# Changing a minibinder against a DUF2267 protein

The target is a DUF2267 domain-containing protein from Desulfocurvibacter africanus.

Target sequence: MSKISPFEQALINSMDWMREVQEELDLDEQNTYECLRAVLQALRDRLPVAEAATLGGKLPMVVRGIFYGGWTPARSVDVSGEDFLGDVANMLQNADGLEADPEQVARSVLRVLGRRLPKPDLDLIAEASPAMIRELLAA

Starting binder: DYEELKERLVEKFAPKFGLSPSFMRRLIEAMFEAAAARAALASGSDPRSPAPRRAGRRSLRELMEQAA

Here is the predicted structure of the unmutated complex.
């Protein structure tokens, strides 16, 4: 039995996802992690609970853990899409030494998400998203 | 226990992925978050409740033990 364990496979799948984002951003792994967290959590907070849970179930395990971190789904999501990049910027400012354009960060993370999510799931998420995020997912 | 198992997996897998031990630890800790949230969502409970996380922690622990 020389198969890769399910634990190691979950790491491999997550790293493939994160490495793709890292290559687009040209950042080290710690800063890539922070960018991923900023965008995914800002997106999560702007989705209805059911759609956010559906998206989380489609993410590799590490990325899923990032997406769910600190989530309070019982609170109704009542933030405008216009604050999305502002929230991303605020989260990036909290990361030491990270200087990255929030719009470029969001575009890169969402582009990778769009490439890796099955089309029906991507359509579901886009339809549930505020217009700005929907446009970024379509790019 | 949980912390000992986590540190063994950090030691085993950080070099395999070419990552620092601290970054591998972040990755493994994120996997714990996913497992805890999955258990809460599967039970239909509020993810903020500590009670629903038991099932998810068990499943992840089993995977970790197999990999160690």
């Amino acid at each position: 039995m020389s198969k890769i364990s399910p634990f190691e496979q979950a790491l491999i799948n997550s790293m493939d996802w994160m490495r793709e984002v890292q290559e687009e951003l040209d950042l080290d792994e710690q800063n890539t992690y922070e960018c991923l967290r900023a965008v995914l959590q800002a997106l999560r907070d702007r989705l209805p609970v059911a759609e956010a849970a559906t998206l989380g179930g489609k993410l590799p395990m590490v990325v899923r853990g990032i997406f769910y971190g600190g989530w309070t789904p019982a609170r109704s999501v009542d933030v405008s899409g216009e604050d999305f990049l502002g929230d991303v910027a605020n989260m990036l400012q909290n990361a030491d030494g990270l200087e990255a354009d929030p719009e470029q960060v969001a575009r890169s993370v969402l582009r990778v998400l769009g490439r890796r999510l099955p089309k029906p799931d991507l359509d579901l998420i886009a339809e549930a998203s505020p217009a700005m995020i929907r446009e970024l997912l379509a790019a | 226990d949980y912390e000992e198992l986590k540190e063994r997996l950090v030691e085993k897998f950080a070099p395999k992925f070419g990552l620092s031990p601290s970054f591998m630890r972040r990755l493994i800790e994120a996997m714990f978050e996913a497992a805890a949230a999955r258990a809460a969502l599967a039970s239909g409970s509020d993810p903020r409740s500590p009670a629903p996380r038991r099932a998810g922690r068990r499943s992840l622990r089993e995977l970790m033990e197999q990999a160690a």

All structures and binding changes here were computed, and none was confirmed by measurement.

1. The Phe23Lys and Arg26Tyr variant was dropped, with far worse predicted binding. In the binder's second helix, Phe23 had rested against target Glu29, Gln30 and Tyr33, while Arg26 hydrogen-bonded to Gln30 and formed a salt bridge with Glu34. The variant could not be placed reliably on the target, and either change might have been responsible.

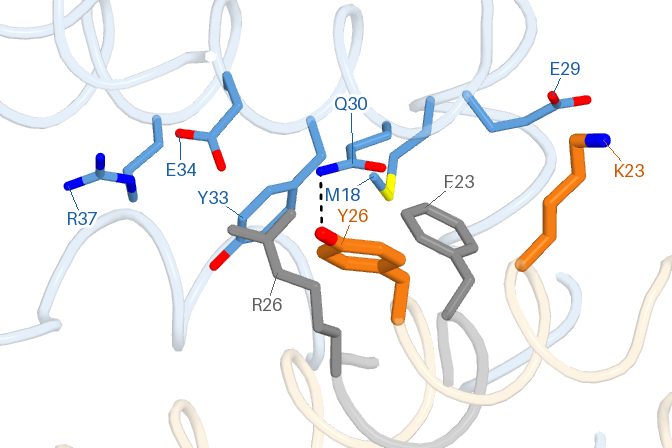
Phe23Lys and Arg26Tyr near target Gln30, Tyr33 and Glu34, with old side chains gray, new ones orange and target residues blue. Only one of the repeated predictions is pictured each time, with dashes for its possible hydrogen bonds; the text goes by what most predictions agree on, which may be fewer bonds.

2. With Ile28Met, predicted binding held steady. Both side chains touched target Phe7 from the second helix, suggesting that either hydrophobic shape suited this spot. The working design kept isoleucine.

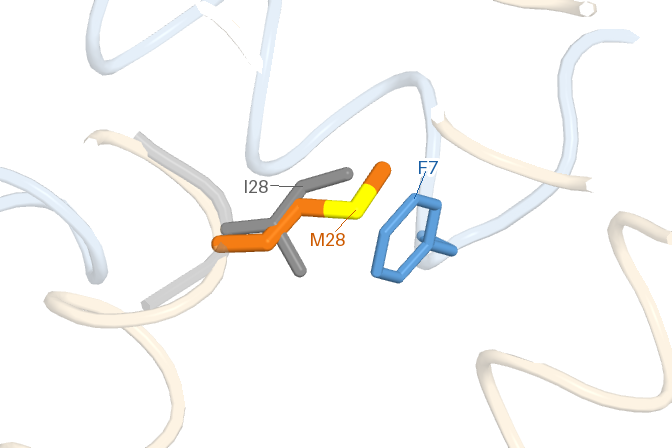
Ile28Met beside target Phe7.

3. Relative to the working design, Met31Tyr and Asp46Asn made a poorer binder in the prediction, and were discarded. Met31, in the second helix, had nestled among target Phe7, Leu11, Met61 and Val62. Tyrosine reached Ala10 but lost Leu11 and Val62, and the binder's third helix lost contacts with target Pro6 and Phe7. Loop position 46 had no lasting contact either way, so a poorly fitting ring was the likelier cause.

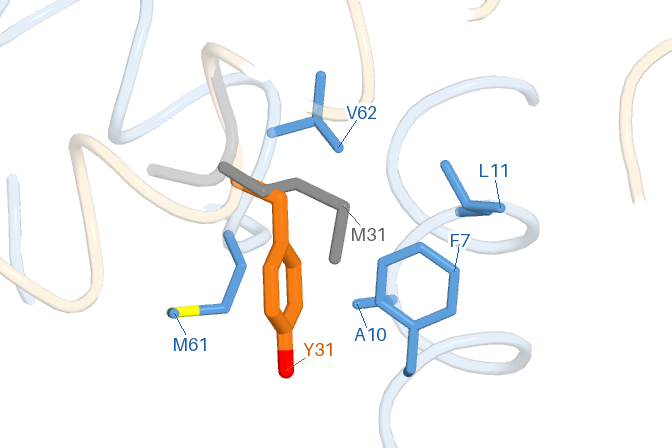
Met31Tyr among target Phe7, Ala10, Leu11, Met61 and Val62.

4. The Arg38Glu variant was a keeper, predicted to bind better. Arginine at this second-helix position had found no stable partner, whereas glutamate formed a salt bridge with target Arg64 and leaned on Tyr68. The new contacts may have helped, as may removing a positive charge near Arg64. This became the working design.

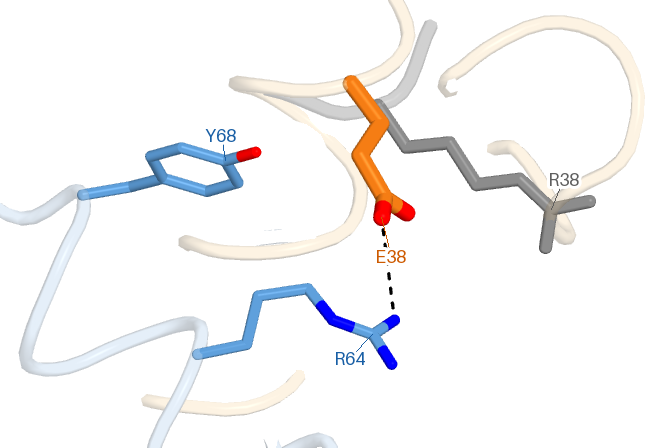
Arg38Glu with target Arg64 and Tyr68.

5. With Arg26Gln and Arg48Gln, modelled binding stayed about level, and neither was adopted. Gln26 preserved the contacts with target Gln30 and Tyr33, giving up both the Glu34 salt bridge and an unfavorable closeness to Arg37. In the binder's loop, Gln48 touched target Gly70, where arginine had made no lasting contact.

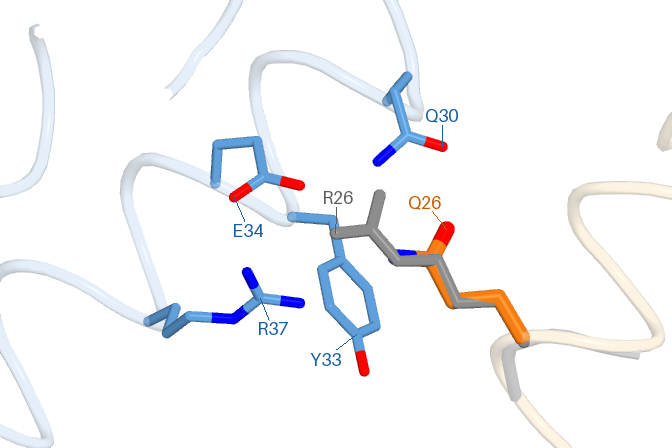
Arg26Gln near target Gln30, Tyr33, Glu34 and Arg37.

6. Compared with the working design, Ala34Lys and Ala37Glu produced a far poorer predicted binder and were rejected. In the second helix, Ala34 had sat against target Met61 and Arg64, and Ala37 against Tyr68. Neither replacement held a contact, and binder Glu38 lost its salt bridge. Long, charged side chains probably did not fit where the helix lay so close to the target.

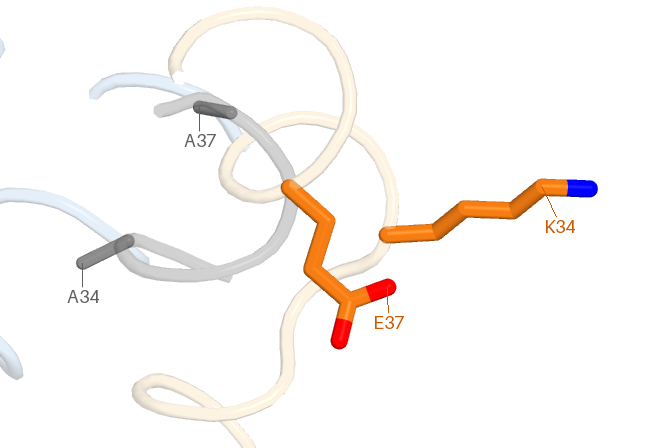
Ala34Lys and Ala37Glu, with the old binder laid onto the new pose and no target residue near enough to draw.

7. The Phe13Met and Leu19Asp variant was set aside, as it was expected to bind worse. In the first helix, methionine retained phenylalanine's contacts with target Phe7, Glu8 and Leu11. Loop residue Leu19 had touched target Met15 and Glu29, but aspartate lost that packing and put a negative charge near Glu29. That made Asp19 the stronger suspect, though it was not tested alone.

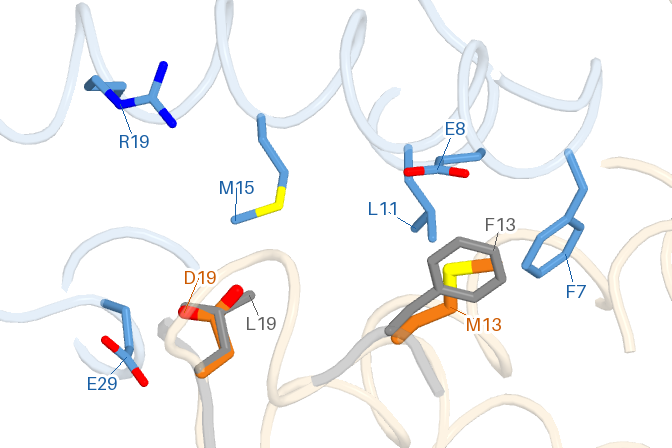
Phe13Met and Leu19Asp near target Phe7, Leu11, Met15 and Glu29.

8. With Arg48Gln alone, computed binding was essentially unchanged. Neither side chain held on to the target from this loop, and the Gly70 contact from variant 5 did not recur. Arginine stayed for now.

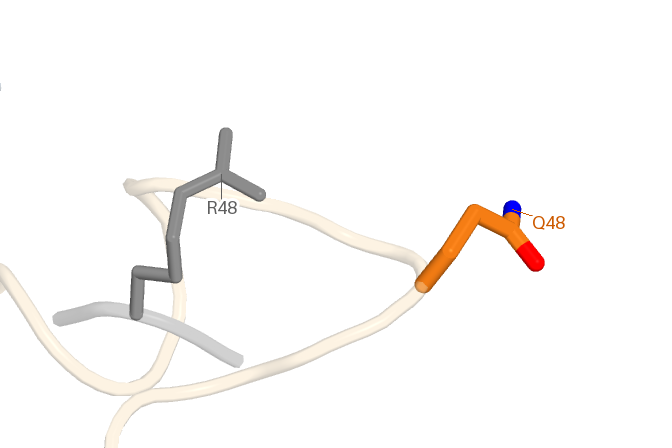
Arg48Gln, with the old binder laid onto the new pose and no target residue near enough to draw.

9. Against the working design, Arg26Gln alone gave an equivalent predicted binder and was not taken up. Glutamine again hydrogen-bonded to target Gln30 and rested on Tyr33. Losing the attraction to Glu34 may have been offset by relieving the repulsion from Arg37.

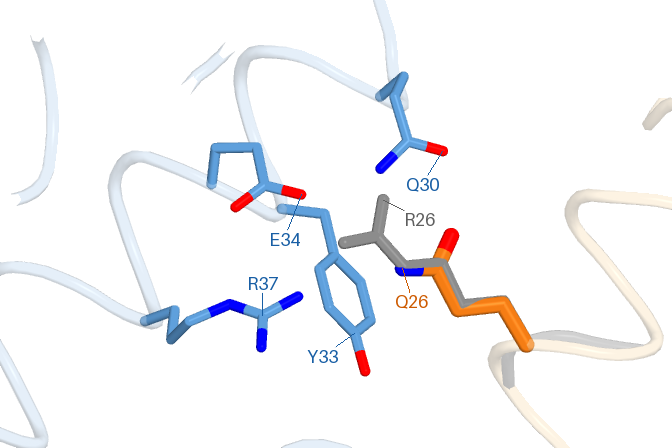
Arg26Gln beside target Gln30, Tyr33, Glu34 and Arg37.

10. The Phe13Lys and Arg26Leu variant was dropped for weaker predicted binding. Lys13 formed a salt bridge with target Glu8 but abandoned the packing on Phe7 and Leu11. Leu26 kept only target Tyr33, having no polar group for Gln30 or Glu34. Binder Phe17 also lost a backbone hydrogen bond to target Arg19. The new charge pair apparently could not repay these losses.

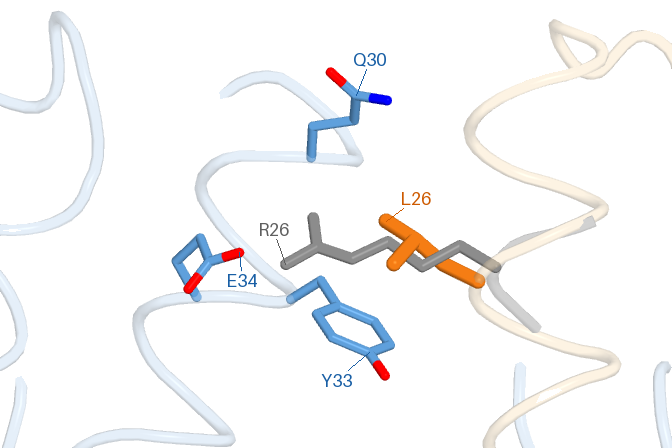
Arg26Leu near target Gln30, Tyr33 and Glu34.

11. With Met31Asp and Met64Ile, predicted binding fell sharply, and the pair was discarded. No dependable binding arrangement emerged. Both binder methionines had touched target Phe7, with Met64 reaching it from the third helix. Burying aspartate in Met31's hydrophobic surroundings would be costly, a plausible explanation, although Ile64 may have contributed.

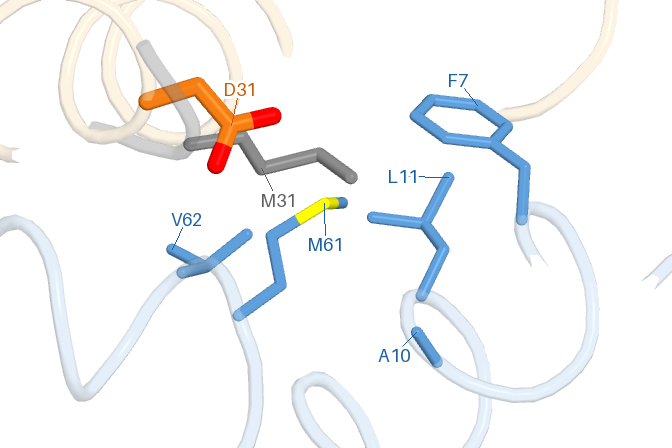
Met31Asp among target Phe7, Leu11, Met61 and Val62.

12. Relative to the working design, Met24Trp made a far poorer binder in the model and was rejected. Tryptophan still touched target Leu11, but farther along the second helix, binder Ile28, Ala30 and Glu33 lost target Phe7, Val62 and Gly65, respectively. The bulky ring seemed to prop the helix away from the target.

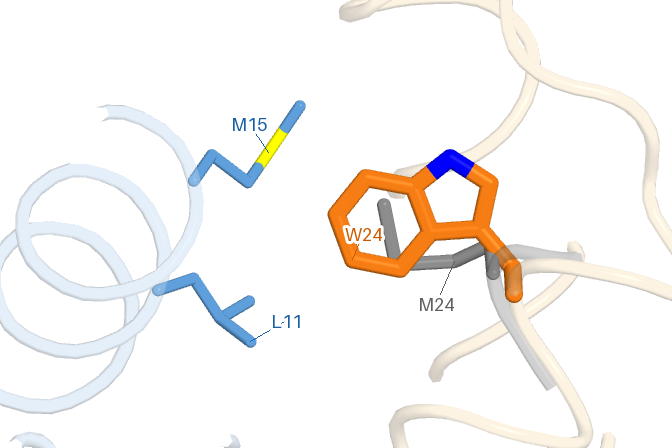
Met24Trp near target Leu11 and Met15.

13. The Arg48Gln, Arg61Gln and Leu63Met variant was kept, with better predicted binding. In the third helix, Met63 added target Phe7 to leucine's contact with Pro6, while position 61 remained unengaged. Gln48 now hydrogen-bonded to the backbone of target Trp71, which binder Pro47 also touched. Arg48Gln alone had been neutral, so the gain probably needed at least one of the other changes. All three joined the working design.

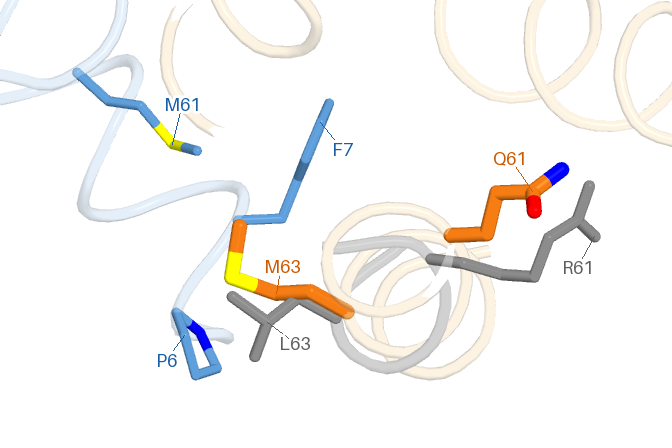
Leu63Met and Arg61Gln with target Pro6, Phe7 and Met61.

14. With Leu9Ala and Ser43Ala, predicted binding improved, and both were carried forward. Shortening Leu9 in the first helix removed its contact with target Phe7, while position 43 in the second helix had no steady partner before or after. Elsewhere, binder Leu27 picked up target Met15 and binder Leu60 regained Phe7. The helices may have settled better, but the contacts gave no direct explanation.

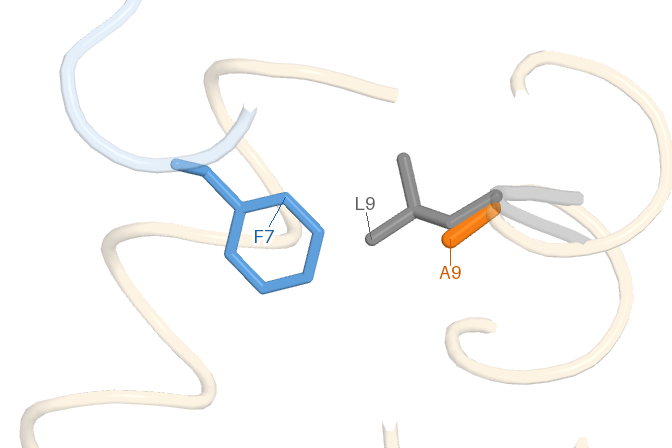
Leu9Ala beside target Phe7.

15. Compared with the working design, Leu27Ile and Ala35Phe yielded a poorer predicted binder and were left out. Leu27 had spanned target Met15, Met18, Tyr33 and Val62, whereas isoleucine reached only Met18 and Val62. Phe35 pressed on target Met61, which alanine had only grazed, but binder Leu60 lost Met61 and binder Met24 lost target Leu11. Either new shape could have disturbed the second helix's fit.

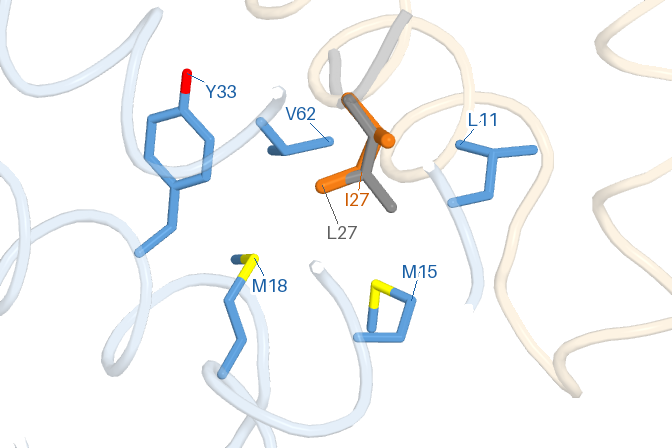
Leu27Ile among target Met15, Met18, Tyr33 and Val62.

16. The Glu38Met variant brought no predicted gain or loss, so glutamate stayed. Methionine lay against target Arg64 without the salt bridge or the Tyr68 contact. The benefit in variant 4 may therefore have come from packing on Arg64 or removing the binder's arginine, with no strict need for a negative charge.

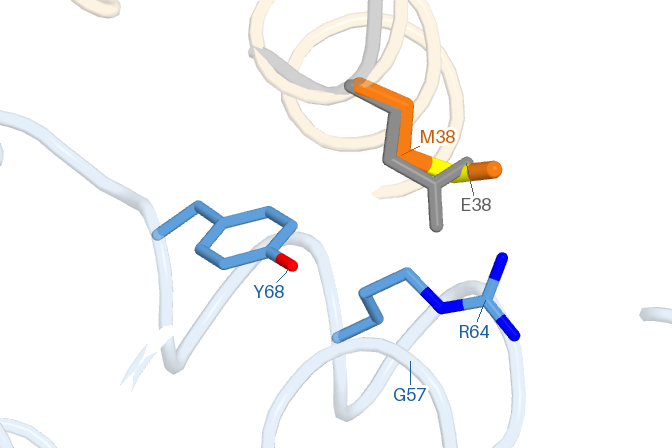
Glu38Met near target Gly57, Arg64 and Tyr68.

The best design was variant 14, carrying Leu9Ala, Arg38Glu, Ser43Ala, Arg48Gln, Arg61Gln and Leu63Met. It was predicted to bind far better than the starting binder, with a confidently modelled interface.

Final binder: DYEELKERAVEKFAPKFGLSPSFMRRLIEAMFEAAAAEAALAAGSDPQSPAPRRAGRRSLQEMMEQAA

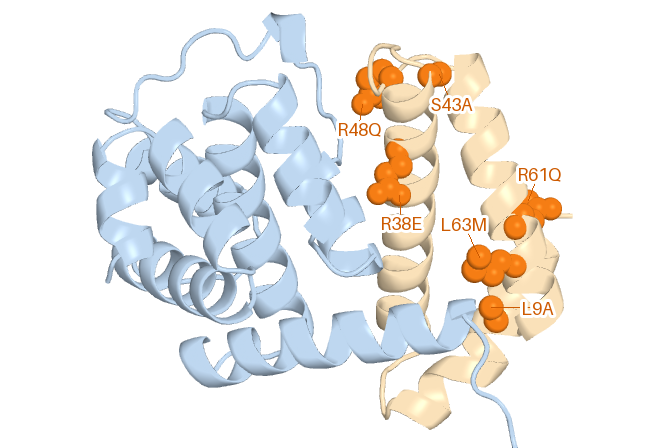
The final complex, with the target pale blue, the binder pale orange and side chains that differ from the start as orange spheres.

The predictions favored a binder that covered the target's hydrophobic patch of Phe7, Leu11, Met15, Met61 and Val62 with closely fitting side chains. Binder Phe13, Phe17, Leu19, Met24, Leu27 and Met31 did much of this work, joined by isoleucine or methionine at 28 and by Leu60, Met63 and Met64 from the third helix. Binder Phe23 covered target Tyr33, and small alanines at binder positions 34 and 37 appeared to let the second helix lie close.

At the edges, the models accepted arginine or glutamine at binder position 26, both able to hydrogen-bond to target Gln30, and preferred glutamate or methionine over arginine at 38, facing target Arg64. They argued most directly against tryptophan at binder position 24. Evidence from paired changes also suggested avoiding tyrosine at 31, a negative charge near target Glu29, and charged side chains at binder positions 13, 23, 31, 34 and 37.